# Side-chain swaps in a minibinder against a DUF2442 protein

The target is a bacterial DUF2442 domain-containing protein.

Target sequence: MVGVQQAKYAGQYKVWLKFNDGKEGVVDLADIPGRYPAAAPLVDESVFSAFYLDEWPTLAWSCGFDLSPELLYERLTGKPPVWLAQIAVAA

Starting binder sequence: PSIEELIEKIRDFLLEQKELTEKSKLVKMVIFRFISDLYEEDFAVVFSLYKKKSVDELISILKKHKEDFENFLKEQGIWELVLKLVQ

This is the structural model for those sequences.
């Protein structure tokens, strides 16, 4: 299943991500604090940059907000992960 | 199996997991996708809110909306795949 293996803050609400399938790159997340009410604390860049990787794994913040690996993967690759195919392989 | 039997298999499977496994993540992703569809809510919102819910809380939702869950699994074409995952 797709998950965020590594993440590093790249400034200006951009984050370098490496996924467990080897894909990597910088994604722009500047719209996230304004898009989701639970993400409102992230408008403060010092809060945004203090992300960590949780047990899924994915980007999470101490305020309780986290971002699905699916959203992050789509921003990196331009395509959503094929979650139905992930189920078919695992079965 | 009936939808009731499948929901019980999902419950038993998730409760048996000692840790978050690849299969348990996939089963939970199916549940989150269903909740997103049921409530017409952005998947990112559902993922963030329901990822931390207990297995019993997730199963309660499935039982309350079992007909909708059955329809969802069939419309997505994943009934048999989910059954295989939890066996």
């Amino acid at each position: 299943m797709v998950g965020v293996q590594q993440a590093k803050y790249a400034g200006q609400y951009k984050v370098w991500l490496k996924f467990n399938d080897g894909k990597e790159g910088v994604v722009d997340l500047a719209d996230i604090p304004g898009r989701y009410p639970a993400a409102a604390p992230l408008v403060d860049e010092s809060v945004f940059s203090a992300f960590y990787l949780d047990e899924w794994p994915t980007l999470a913040w101490s305020c309780g907000f986290d971002l699905s690996p699916e959203l992050l993967y789509e921003r990196l690759t331009g395509k959503p992960p094929v979650w139905l195919a992930q189920i078919a392989v695992a079965a | 199996p009936s939808i009731e039997e499948l929901i019980e298999k999902i419950r038993d499977f998730l409760l048996e997991q000692k840790e978050l496994t690849e299969k348990s993540k996939l089963v939970k992703m199916v549940i989150f996708r269903f909740i997103s569809d049921l409530y017409e809510e952005d998947f990112a919102v559902v993922f963030s809110l329901y990822k931390k819910k207990s297995v019993d809380e997730l199963i309660s939702i499935l039982k309350k909306h079992k007909e909708d869950f059955e329809n969802f699994l069939k419309e997505q074409g994943i009934w048999e795949l989910v059954l295989k995952l939890v066996q």

All structures and effects on binding described here are computed, and none has been tested by experiment.

Trial 1. The swap Lys52→Ser shortens a binder side chain that forms a salt bridge with target Asp66 and a hydrogen bond to the backbone of target Gly64. It is computed to be unfavorable, so the starting design stays. Serine makes no lasting contact with the target, probably because it lacks both the reach and the positive charge of lysine.

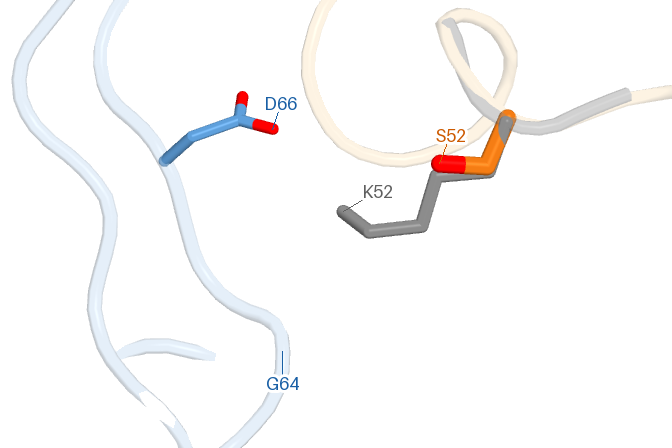
Lys52→Ser, with the old side chain in gray, the new one in orange, and target Gly64 and Asp66 in blue. These views use one predicted model apiece and draw its polar contacts as dashes; the text goes by what most predictions agree on, which may be fewer bonds.

Trial 2. Leu26→Ile + Phe43→Pro changes two binder helices: Leu26 rests against target Met1, Gln86 and Ile87, and Phe43 against target Ser68. The calculation finds little difference, and the pair is not kept. Ile26 trades Gln86 for target Ala90, while Pro43 has no steady partner. The phenylalanine ring may contribute little, although the swaps could also offset each other.

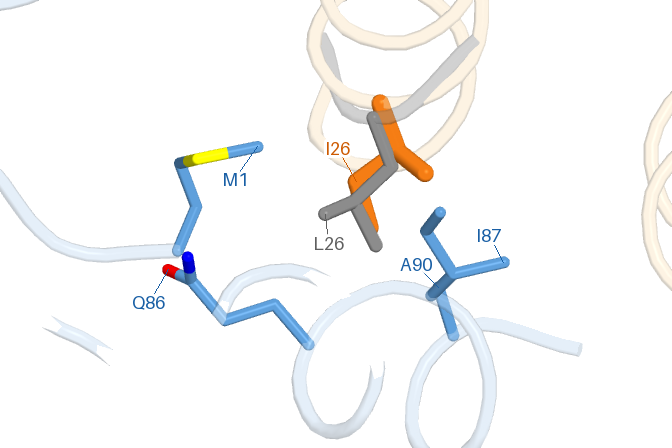
Leu26→Ile beside target Met1, Gln86, Ile87 and Ala90.

Trial 3. Gln76→Tyr replaces a residue in binder helix 5 that only grazes target Trp83 and Leu84. The swap is computed to be neutral and is set aside. Tyrosine lies more fully against both residues, showing that added contact need not improve predicted binding.

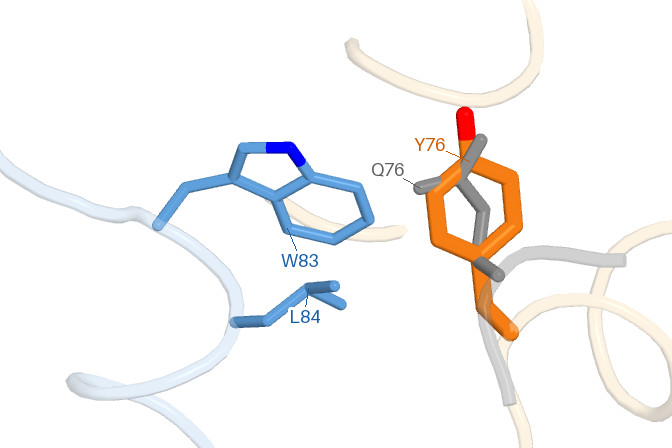
Gln76→Tyr near target Trp83 and Leu84.

Trial 4. In binder helix 6, Leu81→Phe enlarges a side chain that touches target Ile87, Ala88 and Ala91. The calculation has no clear preference, so leucine remains. The ring exchanges Ala88 for target Ala90, while binder Val30, Ile78 and Leu85 lose nonpolar contacts. The extra bulk seems to rearrange the packing without improving it.

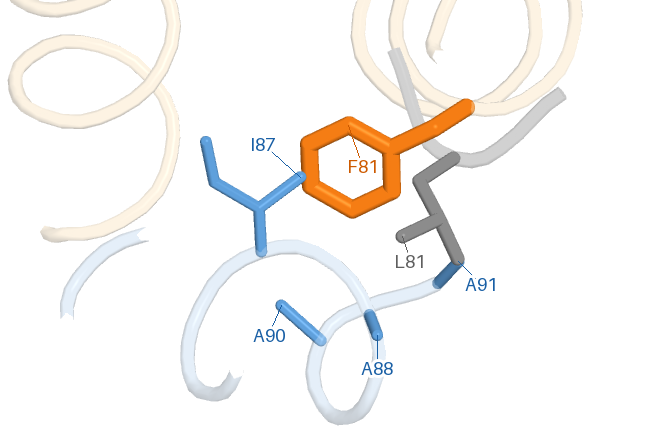
Leu81→Phe among target Ile87, Ala88, Ala90 and Ala91.

Trial 5. Phe43→Tyr adds a hydroxyl to the ring that meets target Ser68 at the start of binder helix 3. The calculation favors it, making this the best design so far. Tyr43 still touches Ser68, and binder Met29 shifts from target Trp56 to Trp83 and Ile87. No new hydrogen bond to the target appears, and the contacts do not clearly explain the gain.

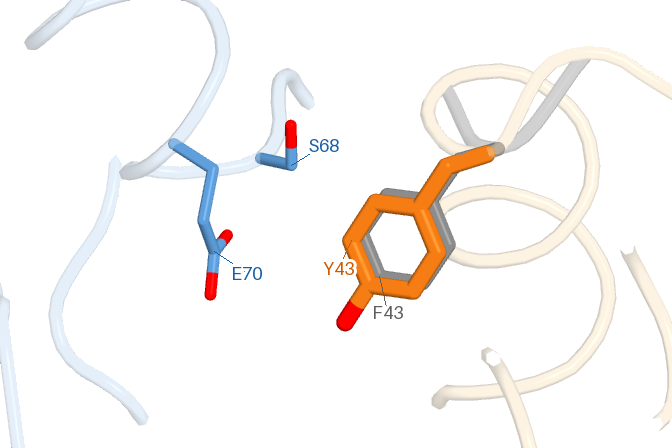
Phe43→Tyr next to target Ser68 and Glu70.

Trial 6. Phe47→Leu removes a ring in binder helix 3 that nestles among target Trp56, Thr58 and the stretch from Asp66 to Pro69. This is computed to be strongly unfavorable. Leucine retains only Trp56 and Ser68, and binder Ala44 loses touch with target Tyr36. Although still hydrophobic, leucine is probably too small and the wrong shape to fill this site.

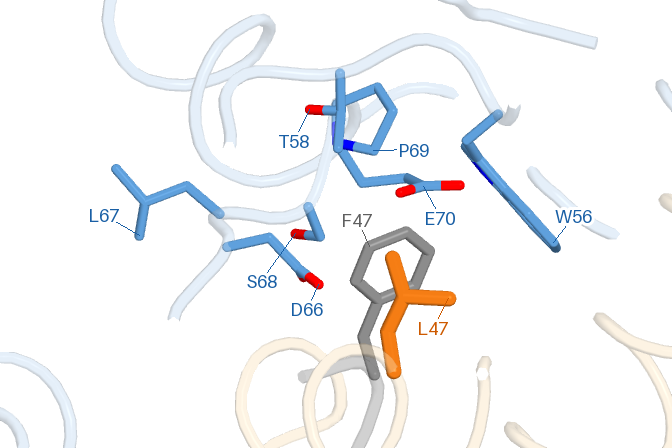
Phe47→Leu with target Trp56, Thr58 and Asp66 through Glu70.

Trial 7. Lys51→Tyr replaces a lysine in binder helix 3 that lies against target Trp56 and forms salt bridges with target Asp54, Glu55 and Asp66. The swap is disfavored by the calculation. Tyrosine stays in this patch and hydrogen-bonds to Glu55 and the Trp56 backbone, but binder Ser48 loses its bond to the Asp66 backbone. Neutral contacts apparently cannot replace a positive charge amid these acidic groups.

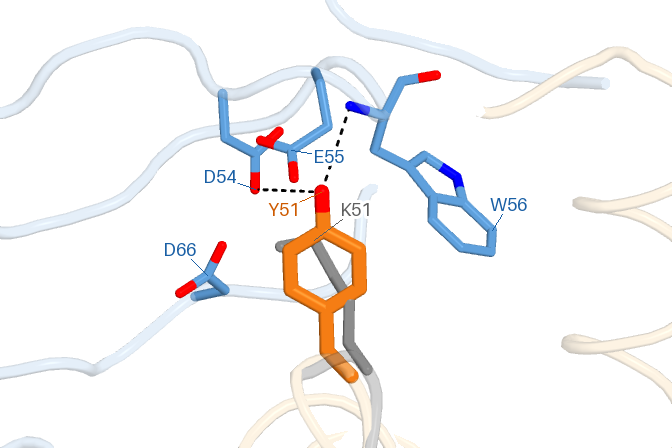
Lys51→Tyr among target Asp54, Glu55, Trp56 and Asp66.

Trial 8. Phe47→Asp puts a short acid where the binder's ring meets target Trp56, Thr58 and Asp66 through Pro69. The calculation strongly disfavors it. Aspartate keeps only Ser68 and sits close to the like charge of target Glu70. As with leucine, lost ring packing is the likely cause, perhaps compounded here by repulsion.

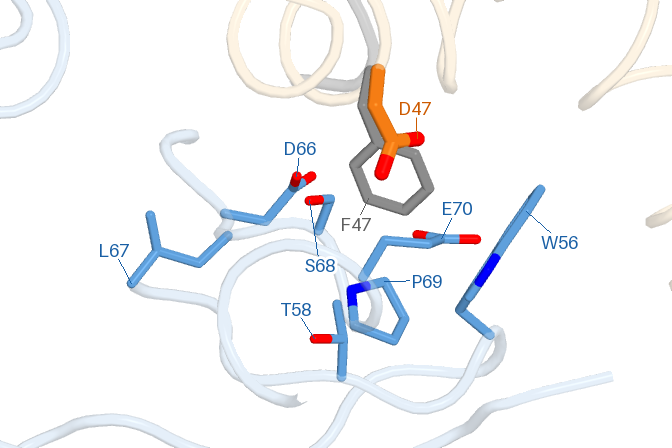
Phe47→Asp with target Trp56, Thr58 and Asp66 through Glu70.

Trial 9. Asp42→Tyr alters the binder loop before helix 3, where aspartate hydrogen-bonds to target Tyr36. It is computed to be unfavorable. The new tyrosine finds no stable partner, binder Ala44 moves from Tyr36 to target Leu71, and binder Lys52 loses its salt bridge. The bulky ring may unsettle its neighbors as well as forfeit the hydrogen bond.

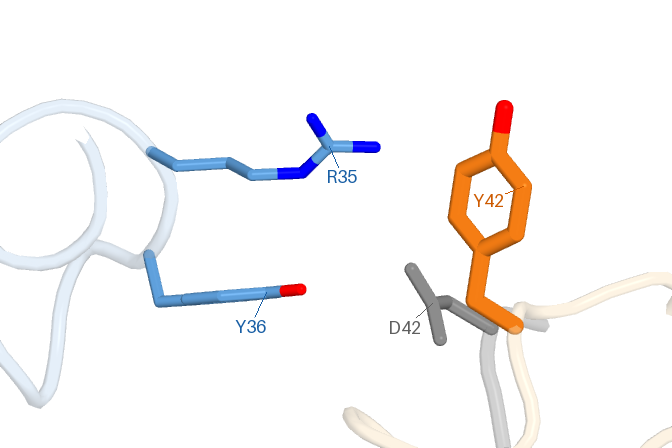
Asp42→Tyr near target Arg35 and Tyr36.

Trial 10. In binder helix 2, Leu26→Lys brings a charge to a position now touching target Met1, Gln86, Ile87 and Ala90. The swap is computed to be favorable and joins Tyr43 in the best design so far. Lysine keeps Met1 and Ile87 and adds a hydrogen bond to the backbone of target Ala88. Its carbon chain probably does much of leucine's work, while its amino tip supplies a bond that leucine cannot.

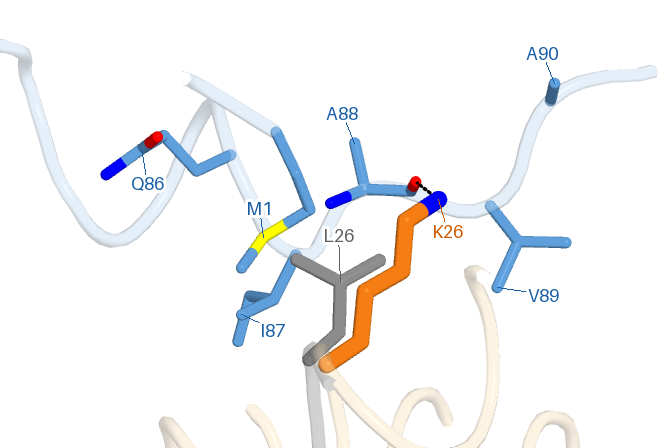
Leu26→Lys beside target Met1 and Gln86 through Ala90.

Trial 11. Lys26→Ile + Asp42→Gln replaces both the lysine bonded to target Ala88 and an aspartate that now only brushes target Tyr36. The pair is disfavored by the calculation. Ile26 touches target Met1, Ile87 and Ala90 without the backbone bond, and Gln42 remains at the fringe of Tyr36. The missing bond is a plausible cause, but this trial cannot separate the swaps.

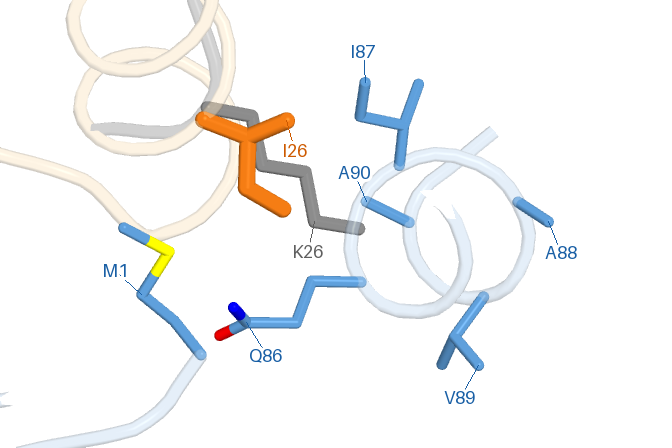
Lys26→Ile beside target Met1 and Gln86 through Ala90.

Trial 12. Lys25→Phe changes a residue in binder helix 2 that lies along target Trp56 and hydrogen-bonds to its backbone. The computed effect is strongly unfavorable. Phenylalanine touches target Trp56 and Met1 but cannot make that bond, and binder Lys52 also loses its salt bridge. A polar tip seems to matter more here than added hydrophobic surface.

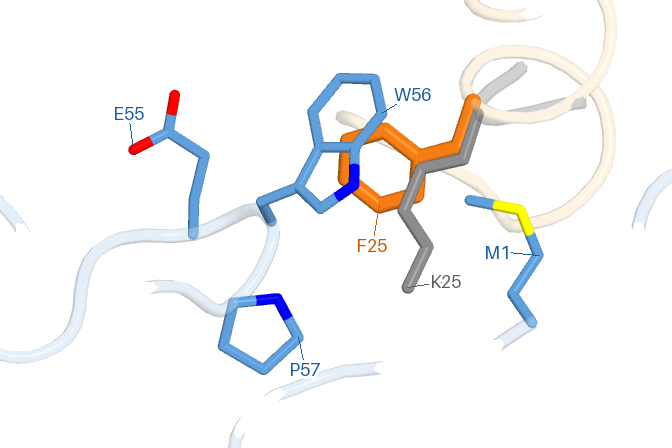
Lys25→Phe with target Met1, Glu55, Trp56 and Pro57.

Trial 13. Met29→Trp enlarges a side chain in binder helix 2 that sits among target Met1, Trp83, Gln86 and Ile87. It is heavily disfavored by the calculation. Tryptophan keeps all these partners and even adds a hydrogen bond to target Glu70, so its contacts do not explain the result. A rigid ring may simply fit less comfortably than flexible methionine.

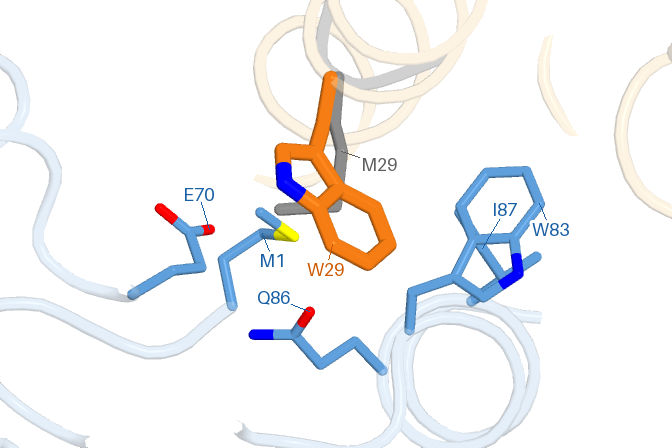
Met29→Trp among target Met1, Glu70, Trp83, Gln86 and Ile87.

Trial 14. Ser48→Lys lengthens a small residue in binder helix 3 that hydrogen-bonds to the backbone of target Asp66. This swap is computed to be highly unfavorable. Lysine reaches target Ala38 and Phe65 but gives up the bond, and binder Lys52 loses its links to target Gly64 and Asp66. A small side chain probably lets the helix sit close to this target loop.

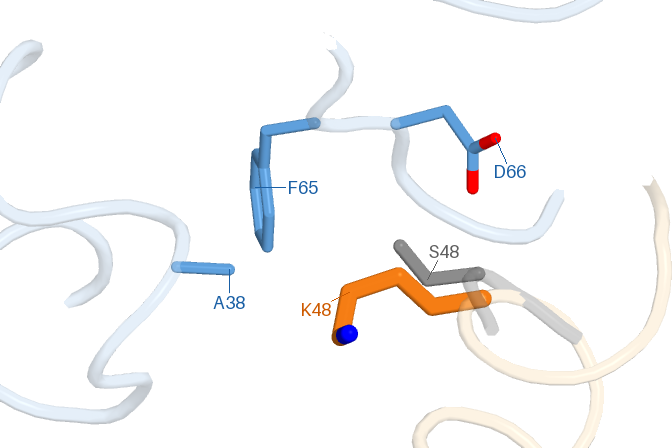
Ser48→Lys near target Ala38, Phe65 and Asp66.

Trial 15. Lys25→Ile puts a branched, nonpolar residue in place of the binder lysine bonded to the backbone of target Trp56. The calculation disfavors it, though less than phenylalanine. Isoleucine likewise touches target Met1 and Trp56 without the hydrogen bond, supporting the inference that this bond makes lysine useful here.

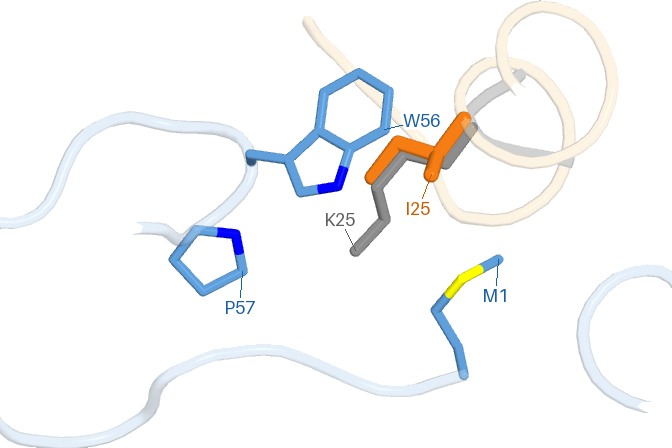
Lys25→Ile with target Met1, Trp56 and Pro57.

Trial 16. Asp42→Glu + Ala44→Asn extends two binder residues near target Tyr36, which Asp42 skims and Ala44 rests against. The pair is favored by the calculation and enters the best design so far. Glu42 forms a salt bridge with target Arg35 and a hydrogen bond to Tyr36. Asn44 fits against target Tyr36, Leu67 and Leu71 and hydrogen-bonds to the target's Ser68 side chain and Asp66 and Ser68 backbones. Longer polar side chains seem to bridge the gap, although neither swap can be credited alone.

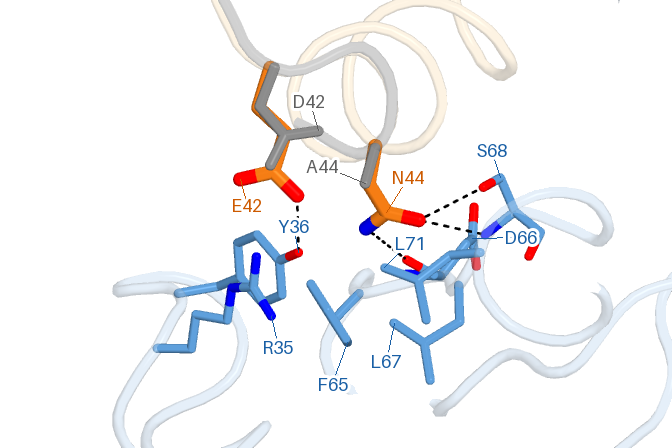
Asp42→Glu + Ala44→Asn with target Arg35, Tyr36, Phe65 through Ser68, and Leu71.

Trial 17. Lys26→Ile, now on its own, removes the binder lysine that touches target Met1 and Ile87 and bonds to the Ala88 backbone. It is computed to be unfavorable, so lysine stays. Isoleucine again gains target Ala90 but loses the hydrogen bond, which fits the idea that this bond gives lysine its edge over both leucine and isoleucine.

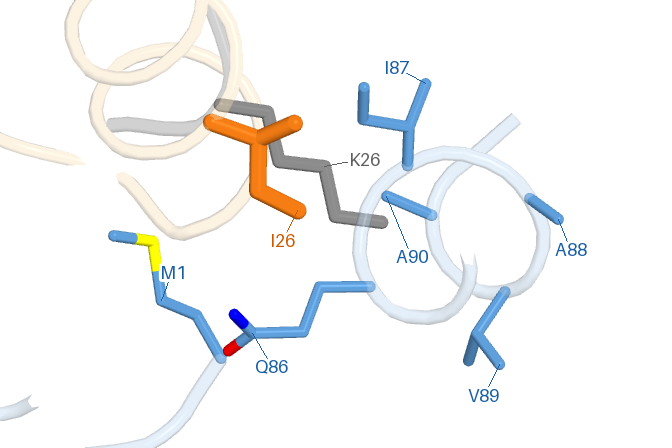
Lys26→Ile next to target Met1 and Gln86 through Ala90.

The best design overall comes from trial 16 and carries Leu26→Lys + Asp42→Glu + Phe43→Tyr + Ala44→Asn. It is computed to be far more favorable than the start, and its interface is predicted with confidence.

Final binder sequence: PSIEELIEKIRDFLLEQKELTEKSKKVKMVIFRFISDLYEEEYNVVFSLYKKKSVDELISILKKHKEDFENFLKEQGIWELVLKLVQ

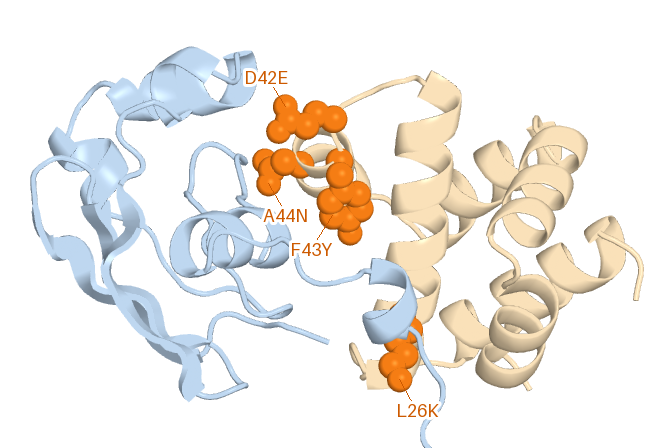
The final complex, with the target in pale blue, the binder in pale orange, and the side chains that differ from the start as orange spheres.

Against this target, the predictions favor a binder whose helix 3 fits closely to the loops around target Trp56 and Asp66. That means an aromatic ring at binder position 47, a small hydrogen-bonding residue at 48, and lysines at 51 and 52 facing the acidic patch. Nearby, they favor tyrosine at 43 and, as a pair, glutamate at 42 and asparagine at 44. On binder helix 2, they favor lysines at 25 and 26, which combine packing with hydrogen bonds to the target backbone, and methionine over tryptophan at 29.

The predictions argue against shrinking or charging binder Phe47, placing bulky residues at 29, 42 or 48, and trading the lysines at 25, 26, 51 or 52 for uncharged side chains. Aromatic rings at binder positions 76 and 81 bring no computed benefit.